Student: The target is a DUF6624 domain-containing protein from Stenotrophomonas: MNEVLRVDAQNTQRLDAIMKSMGWPRISAVGRKAADAAALLALHADRNPQFQRRALELMQPLVEIKEVNPEQFAYLWDRTHVPQRFGTQGGCHGTSWVPDEVEDPAQVESRRAAMGMRPLSDYVAIASEMLCRARQ

The starting binder is a nanobody: QVQLVESGGGLVQVGGSLRLSCVVSGSVSSDTLMGWYRQAPGKRREMVADISFDGITDYAGSVKGRFTISRDNAKKTSYLQMNNVKPEDTGVYYCRLLGVSSYWGQGTQVTVSS

This is the structural model for those sequences.
């Protein structure tokens, strides 16, 4: 199972085969580091959106039983849905990081809190400084 | 700074054709997805088509067979060829660049008239 940690983004097909034979790599089966690495591979698989949606379907029932990192689930949801729900996708507009449109934005902070995520307002400040103001 | 500028929108008769263009200023890496979305009044923005850097495409069922997405990586441009347009194709069309970051154009209006 540590082989999932070594799979790079170009090997989404290997992770797909693991998913078909074993389901999603659960935290209890592979450890947090391996499960997070699998989620990161799925998150970066933009060339294969069907794979991303399948990964999301397998992860969704595991969130409530704490077998996937809920923050990783939230990121993958936002990668595959428009509008996003958790405010994880966006980009630099000048020196400010601006999230893409968020569904029901008055509720975004409660949705993030339910997933154990820092407030979106805090993330915007951090991302603006680190991604949009640094190292031009 | 990454900016996306759509062009080519306007009025088109039912059954007609229109070609939209989206030019990206700034860097475009080889792991980006370019896409077209549309929004009719009172409706949610929906995916129309997307295309990977390597040319792999996907389409919404409602436009499959009528619309074609393409990209010219040297010009940092995506195109949406809209053929056999229908009244339900009316809306604001937005281009998107999705990679490490997500960027949107400001949109171009397409109006299909009978």
């Amino acid at each position: 199972m540590n082989e999932v940690l070594r799979v790079d983004a170009q090997n989404t097909q290997r992770l797909d085969a693991i998913m078909k034979s074993m389901g999603w790599p659960r935290i209890s089966a592979v450890g947090r580091k391996a499960a997070d690495a699998a989620a990161l591979l799925a998150l970066h698989a933009d060339r294969n959106p069907q794979f991303q949606r399948r990964a999301l379907e397998l992860m969704q029932p595991l969130v409530e039983i704490k077998e996937v990192n809920p923050e990783q689930f939230a990121y993958l949801w936002d990668r595959t849905h428009v509008p996003q729900r958790f405010g994880t996708q966006g980009g630099c507009h000048g020196t400010s990081w601006v999230p893409d449109e968020v569904e029901d934005p008055a509720q975004v902070e409660s949705r993030r809190a339910a997933m154990g995520m820092r407030p979106l307002s805090d993330y915007v400040a951090i991302a603006s400084e680190m991604l949009c103001r640094a190292r031009q | 700074q990454v900016q996306l500028v759509e062009s080519g929108g306007g009025l088109v008769q039912v059954g007609g054709s229109l070609r939209l263009s989206c030019v990206v200023s700034g860097s475009v890496s080889s792991d980006t997805l370019m896409g077209w979305y549309r929004q009719a009044p009172g409706k949610r923005r929906e995916m129309v088509a997307d295309i990977s850097f390597d040319g792999i495409t996907d389409y919404a069922g409602s436009v499959k067979g009528r619309f074609t997405i393409s990209r010219d990586n040297a010009k940092k441009t995506s195109y949406l060829q809209m053929n056999n347009v229908k009244p339900e194709d009316t809306g604001v069309y937005y281009c998107r660049l999705l990679g490490v970051s997500s960027y949107w154009g400001q949109g171009t209006q397409v109006t299909v008239s009978s």

How does it sit on the target?

Tutor: Mostly through CDR3 and the nearby framework. Numbering runs sequentially along each chain, without an antibody scheme. In CDR3, R96 forms a salt bridge with target D100, while L98 rests against target R79 and the G99 backbone hydrogen bonds to it. Binder S102 and Y103 lie along a target strand, bonding to its backbone at G90 and C92. Binder S102 and W104 also hydrogen bond to target D100.

From the framework, Y37 and W104 cover target V82, and R44 pairs with target E103. In CDR2, D54 pairs with target R47. These structures and all the outcomes are computed predictions, with no measurement behind them.

Student: What does D58T in CDR2 do?

Tutor: The calculation rates it about the same, so the starting design remains the reference, the best so far. The aspartate only grazes target R53, and threonine is just as loosely placed near target P49, Q50 and R53.

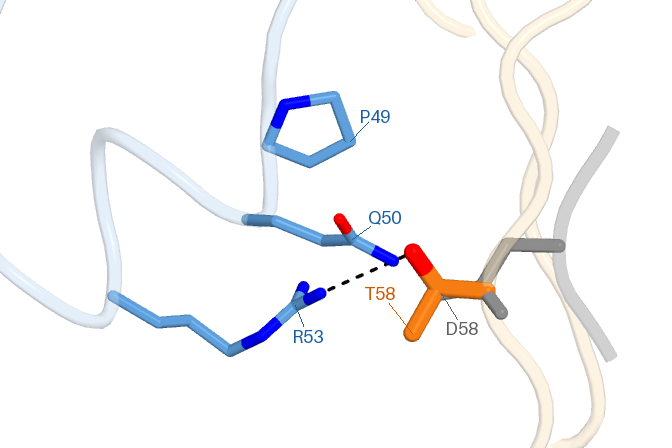
D58T near target P49, Q50 and R53, with the old side chain gray, the new one orange and target residues blue. Here and below, any dashes link polar atoms that lie close in one sampled model; the text counts only contacts that most of the models share.

Student: And D31Y, in CDR1?

Tutor: That variant is much less likely to bind, by the model. The aspartate has only a marginal contact with target D46, yet with tyrosine the binder cannot be placed reliably. The contacts don't explain so large a drop.

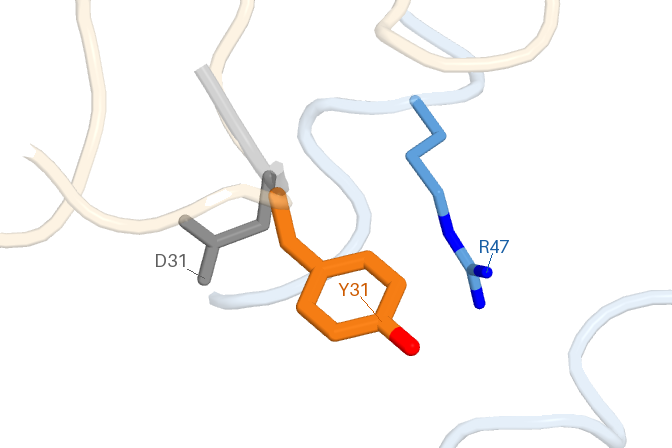
D31Y, shown with target R47.

Student: What about I56W in CDR2?

Tutor: The modelled interface is about as good as before, and the substitution is not kept. Tryptophan lies against target R47, which isoleucine hardly reaches, but the extra contact brings no evident gain.

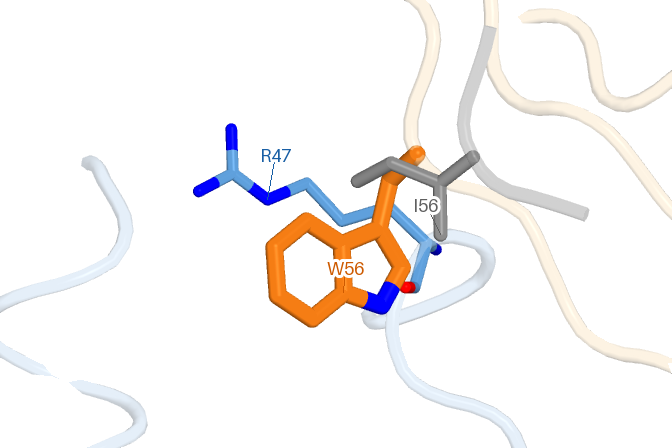
I56W beside target R47.

Student: How does I56T+G99S+Y103N fare?

Tutor: It is strongly disfavored by the calculation, which finds no dependable binding arrangement. Asparagine removes the ring that sits on target G91, and serine may restrict the glycine backbone that bonds to target R79. Position 56 has little contact to lose, though none of the three can be blamed separately.

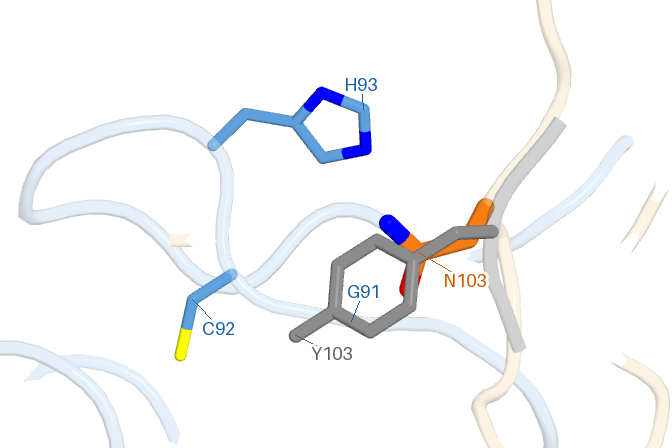
Y103N with target G91, C92 and H93, the variant overlaid on the reference pose.

Student: And L33D+L98I+S102L?

Tutor: This is expected to reduce affinity sharply, and the binder's placement becomes uncertain. Leucine at 102 lacks the hydroxyl that bonds to target D100, aspartate at 33 could repel nearby target D46, and isoleucine reshapes the side chain against target R79. Any of these might contribute.

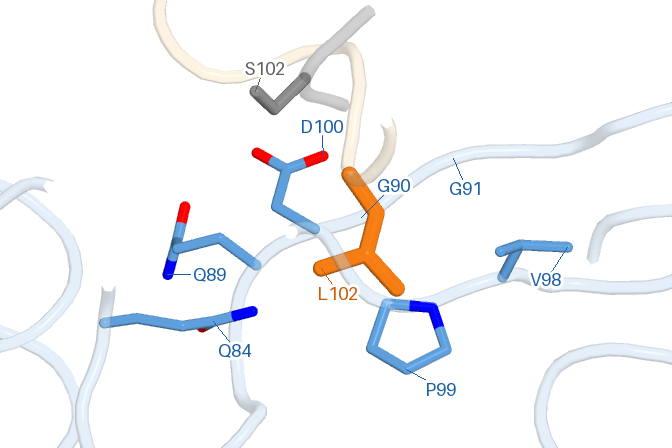
S102L overlaid on the reference pose, with target residues including Q89, G90, G91 and D100.

Student: What happens with L98F alone?

Tutor: The modelled interface deteriorates badly, leaving no trustworthy pose. Leucine fits against target R79, and a rigid aromatic ring plausibly suits that space poorly.

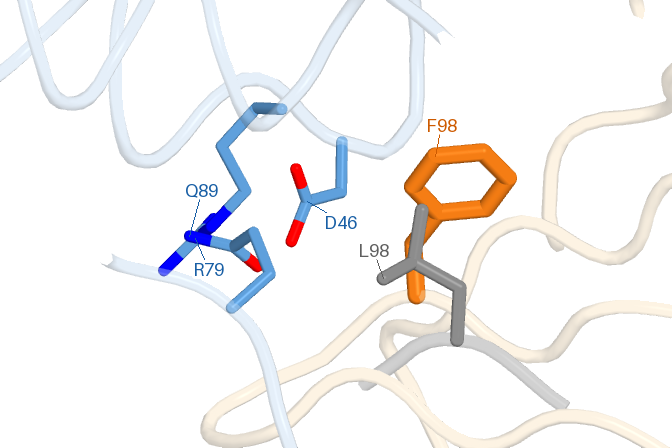
L98F among target D46, R79 and Q89.

Student: What about D31Y+L98R+V100I?

Tutor: It is far more likely to bind, by the model, and becomes the reference. Like leucine, R98 lies against target R79, but it adds a salt bridge to target D46 and hydrogen bonds to target Q52 and the R79 backbone. Arginine's flexible stem can pack while its tip reaches polar partners, which may offset the like charge of target R79.

Binder Y31 now meets target M1 and L5, while I100 only skims target R79 and G90. Arginine is a tempting explanation, but no variant isolates it. Since D31Y alone is harmful, its effect seems to depend on the accompanying substitutions.

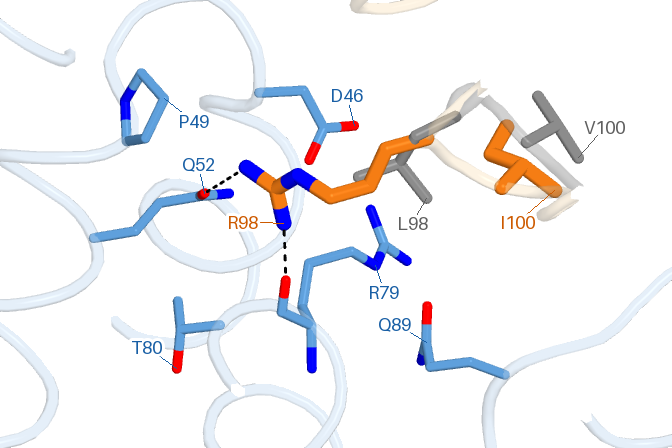
L98R and V100I with target D46, P49, Q52, R79, T80 and Q89.

Student: From that reference, what does S101L in CDR3 do?

Tutor: The modelled interface improves, and L101 is carried forward. Serine scarcely engages the target strand, whereas leucine settles against target G91, C92 and L131. Neighboring binder S102 also gains a backbone hydrogen bond with target G91. Covering this nonpolar patch probably steadies the pairing of the two backbones.

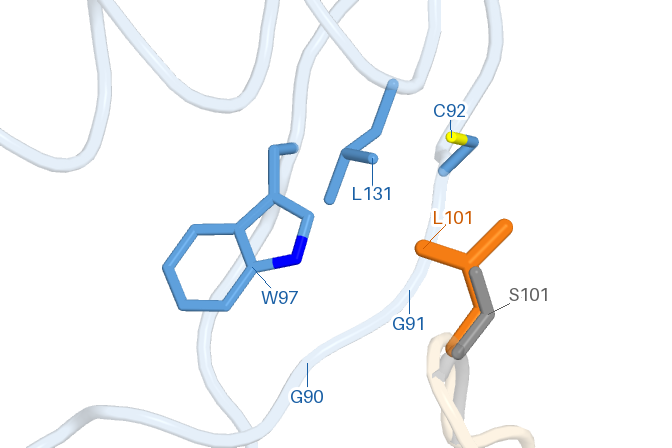
S101L with target G90, G91, C92, W97 and L131.

Student: And R96G, at the base of CDR3?

Tutor: Predicted affinity falls steeply, and no convincing pose emerges. Glycine cannot make the salt bridge with target D100, and it may also loosen the loop.

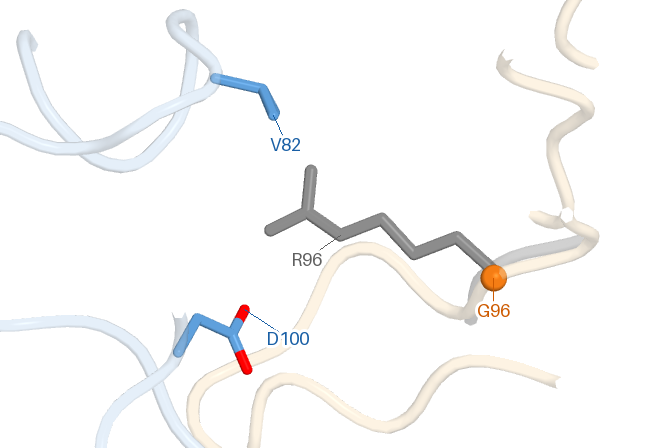
R96G overlaid on the reference pose, with target V82 and D100.

Student: How about Y103Q?

Tutor: The calculation disfavors it heavily. Tyrosine lies over target G91 and C92 and bonds to the C92 backbone, while glutamine merely brushes them. Binder Y31 also loses its contacts with target M1 and L5, suggesting that the ring at 103 helps position more than its own loop.

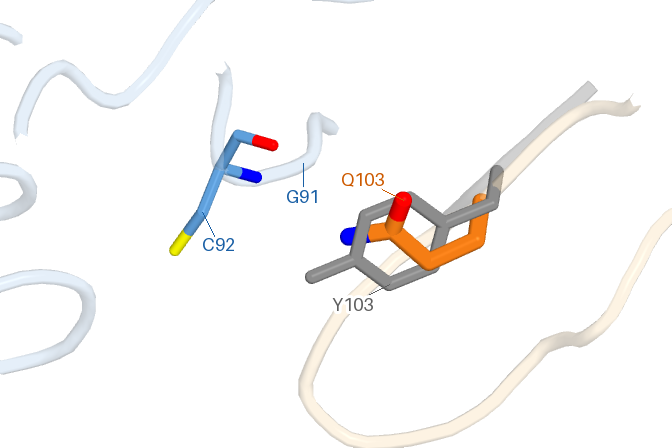
Y103Q beside target G91 and C92.

Student: What comes of I56K+R98F+I100R?

Tutor: Binding becomes much less likely, by the model, with no reliable placement. Phenylalanine cannot reproduce arginine's polar bonds to target D46, Q52 and R79. The other substitutions put positive charges near target R47 and R79, so repulsion may add to the loss.

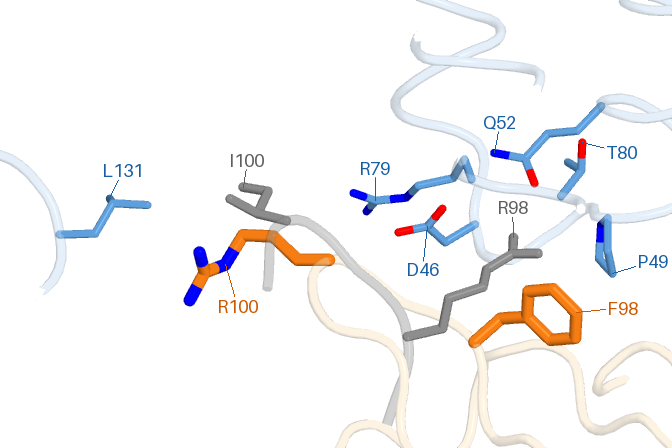
I100R and R98F with target D46, P49, Q52, R79, T80 and L131.

Student: And S102T?

Tutor: It is expected to reduce affinity. Threonine keeps the backbone bonds with target G90 and G91 and the hydrogen bond to target D100. However, the close fit against G90 is lost, as is the contact of framework R45 with target V82. The added methyl group may be awkward so near the strand.

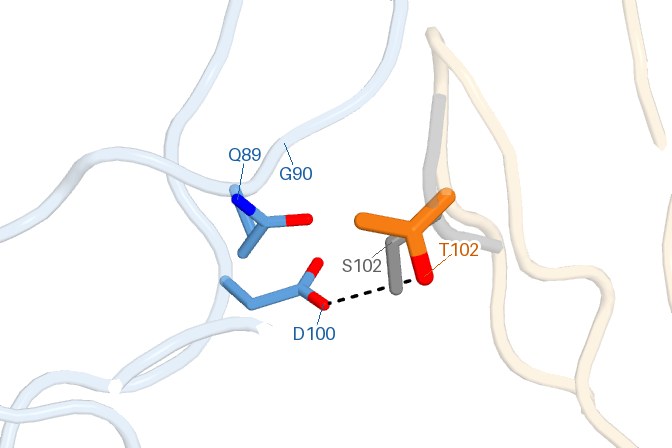
S102T with target Q89, G90 and D100.

Student: What does T57I+R96D+R98M do?

Tutor: The modelled interface deteriorates greatly, and the pose is unresolved. Aspartate at 96 would face target D100 with a like charge, and methionine at 98 lacks the charged tip that pairs with target D46. Binder T57 only skirts target Q50, so the lost arginines are likelier causes, though the effects aren't separated.

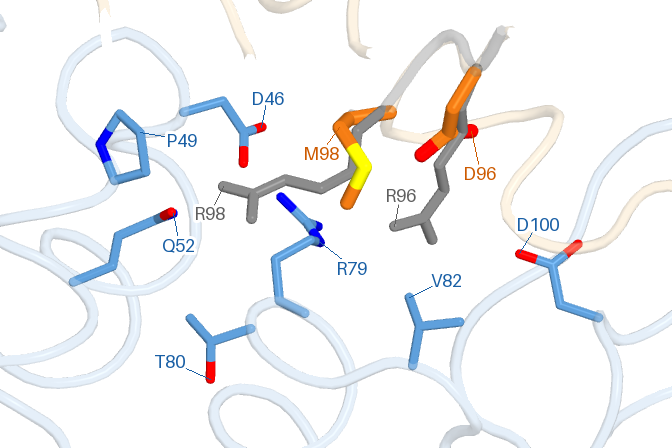
R98M and R96D overlaid on the reference pose, with target residues including D46, Q52, R79 and D100.

Student: And L33K+R96N+S102D?

Tutor: This variant is strongly disfavored by the calculation and cannot be positioned with confidence. Target D100 loses its arginine partner and would meet an acid in place of serine's hydroxyl. Lysine also replaces a leucine resting on target P49. Each is a plausible cost.

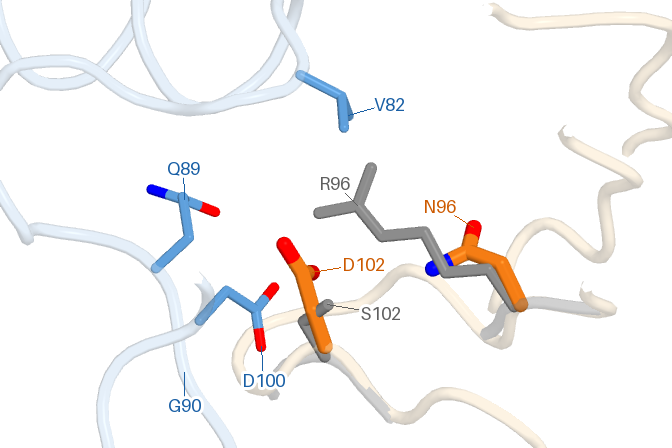
S102D and R96N overlaid on the reference pose, with target V82, Q89, G90 and D100.

Student: What about D50S in CDR2?

Tutor: It is expected to enhance affinity and joins the reference. Both residues make only glancing contact with target P49, so the contacts don't account for the gain. Perhaps a small neutral side chain is easier to shield from water than a charged one.

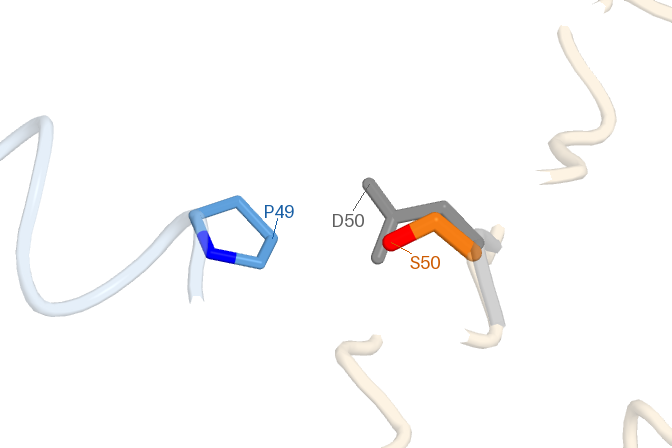
D50S beside target P49.

Student: And L101I?

Tutor: The model makes it far less likely to bind, so leucine stays. Isoleucine still touches target G91 but loses C92 and L131. Binder S102 loses its backbone bond with target G91, and binder Y103 loses both its packing there and its bond to target C92. Branching closer to the backbone seems to disturb the fit along the strand.

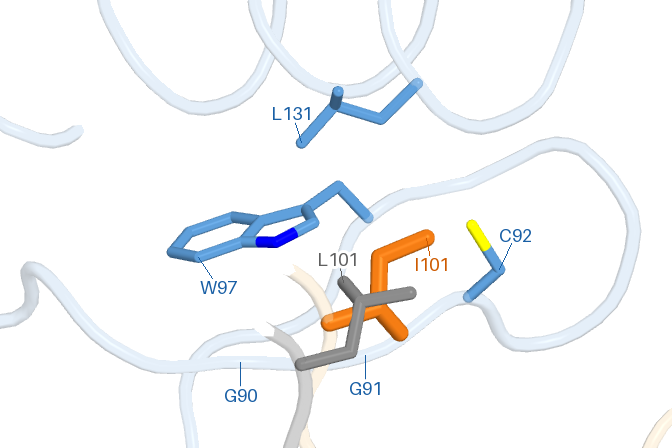
L101I with target G90, G91, C92, W97 and L131.

Student: Which design is best overall?

Tutor: The one carrying D31Y+D50S+L98R+V100I+S101L: QVQLVESGGGLVQVGGSLRLSCVVSGSVSSYTLMGWYRQAPGKRREMVASISFDGITDYAGSVKGRFTISRDNAKKTSYLQMNNVKPEDTGVYYCRLRGILSYWGQGTQVTVSS

It is far more likely to bind than the start, by the model, and its interface is predicted with confidence.

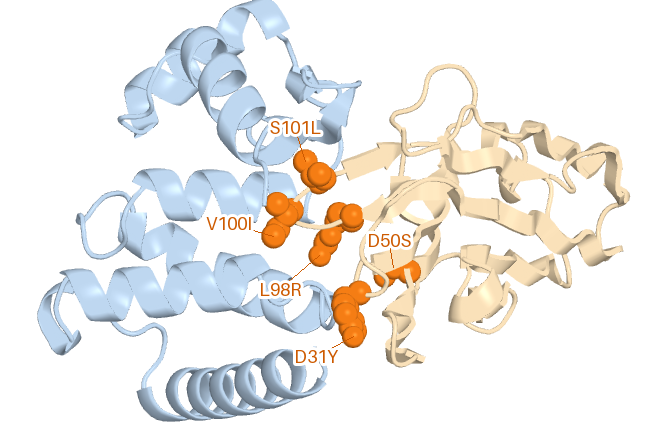
The whole final complex, target pale blue and binder pale orange, with side chains that differ from the start as orange spheres.

Student: So what does this target want from a binder?

Tutor: The predictions favor a CDR3 that pairs with the target's acids and fits closely along its G90 to C92 strand. That means arginine at 96 for target D100, and arginine at 98 for target D46, Q52 and the R79 backbone. Along the strand, they favor leucine at 101 reaching target L131, a small serine at 102 and tyrosine at 103.

Around that core, binder Y37, R45 and W104 cover target V82, binder Y31 and F53 meet target L5, and binder D54 pairs with target R47. Serine is preferred to aspartate at binder position 50, while 56 and 58 each tolerate a substitution in the starting design. The predictions argue against removing R96, putting phenylalanine at 98, trading the ring at 103 for an amide, or using isoleucine at 101 or threonine at 102, however conservative those two look.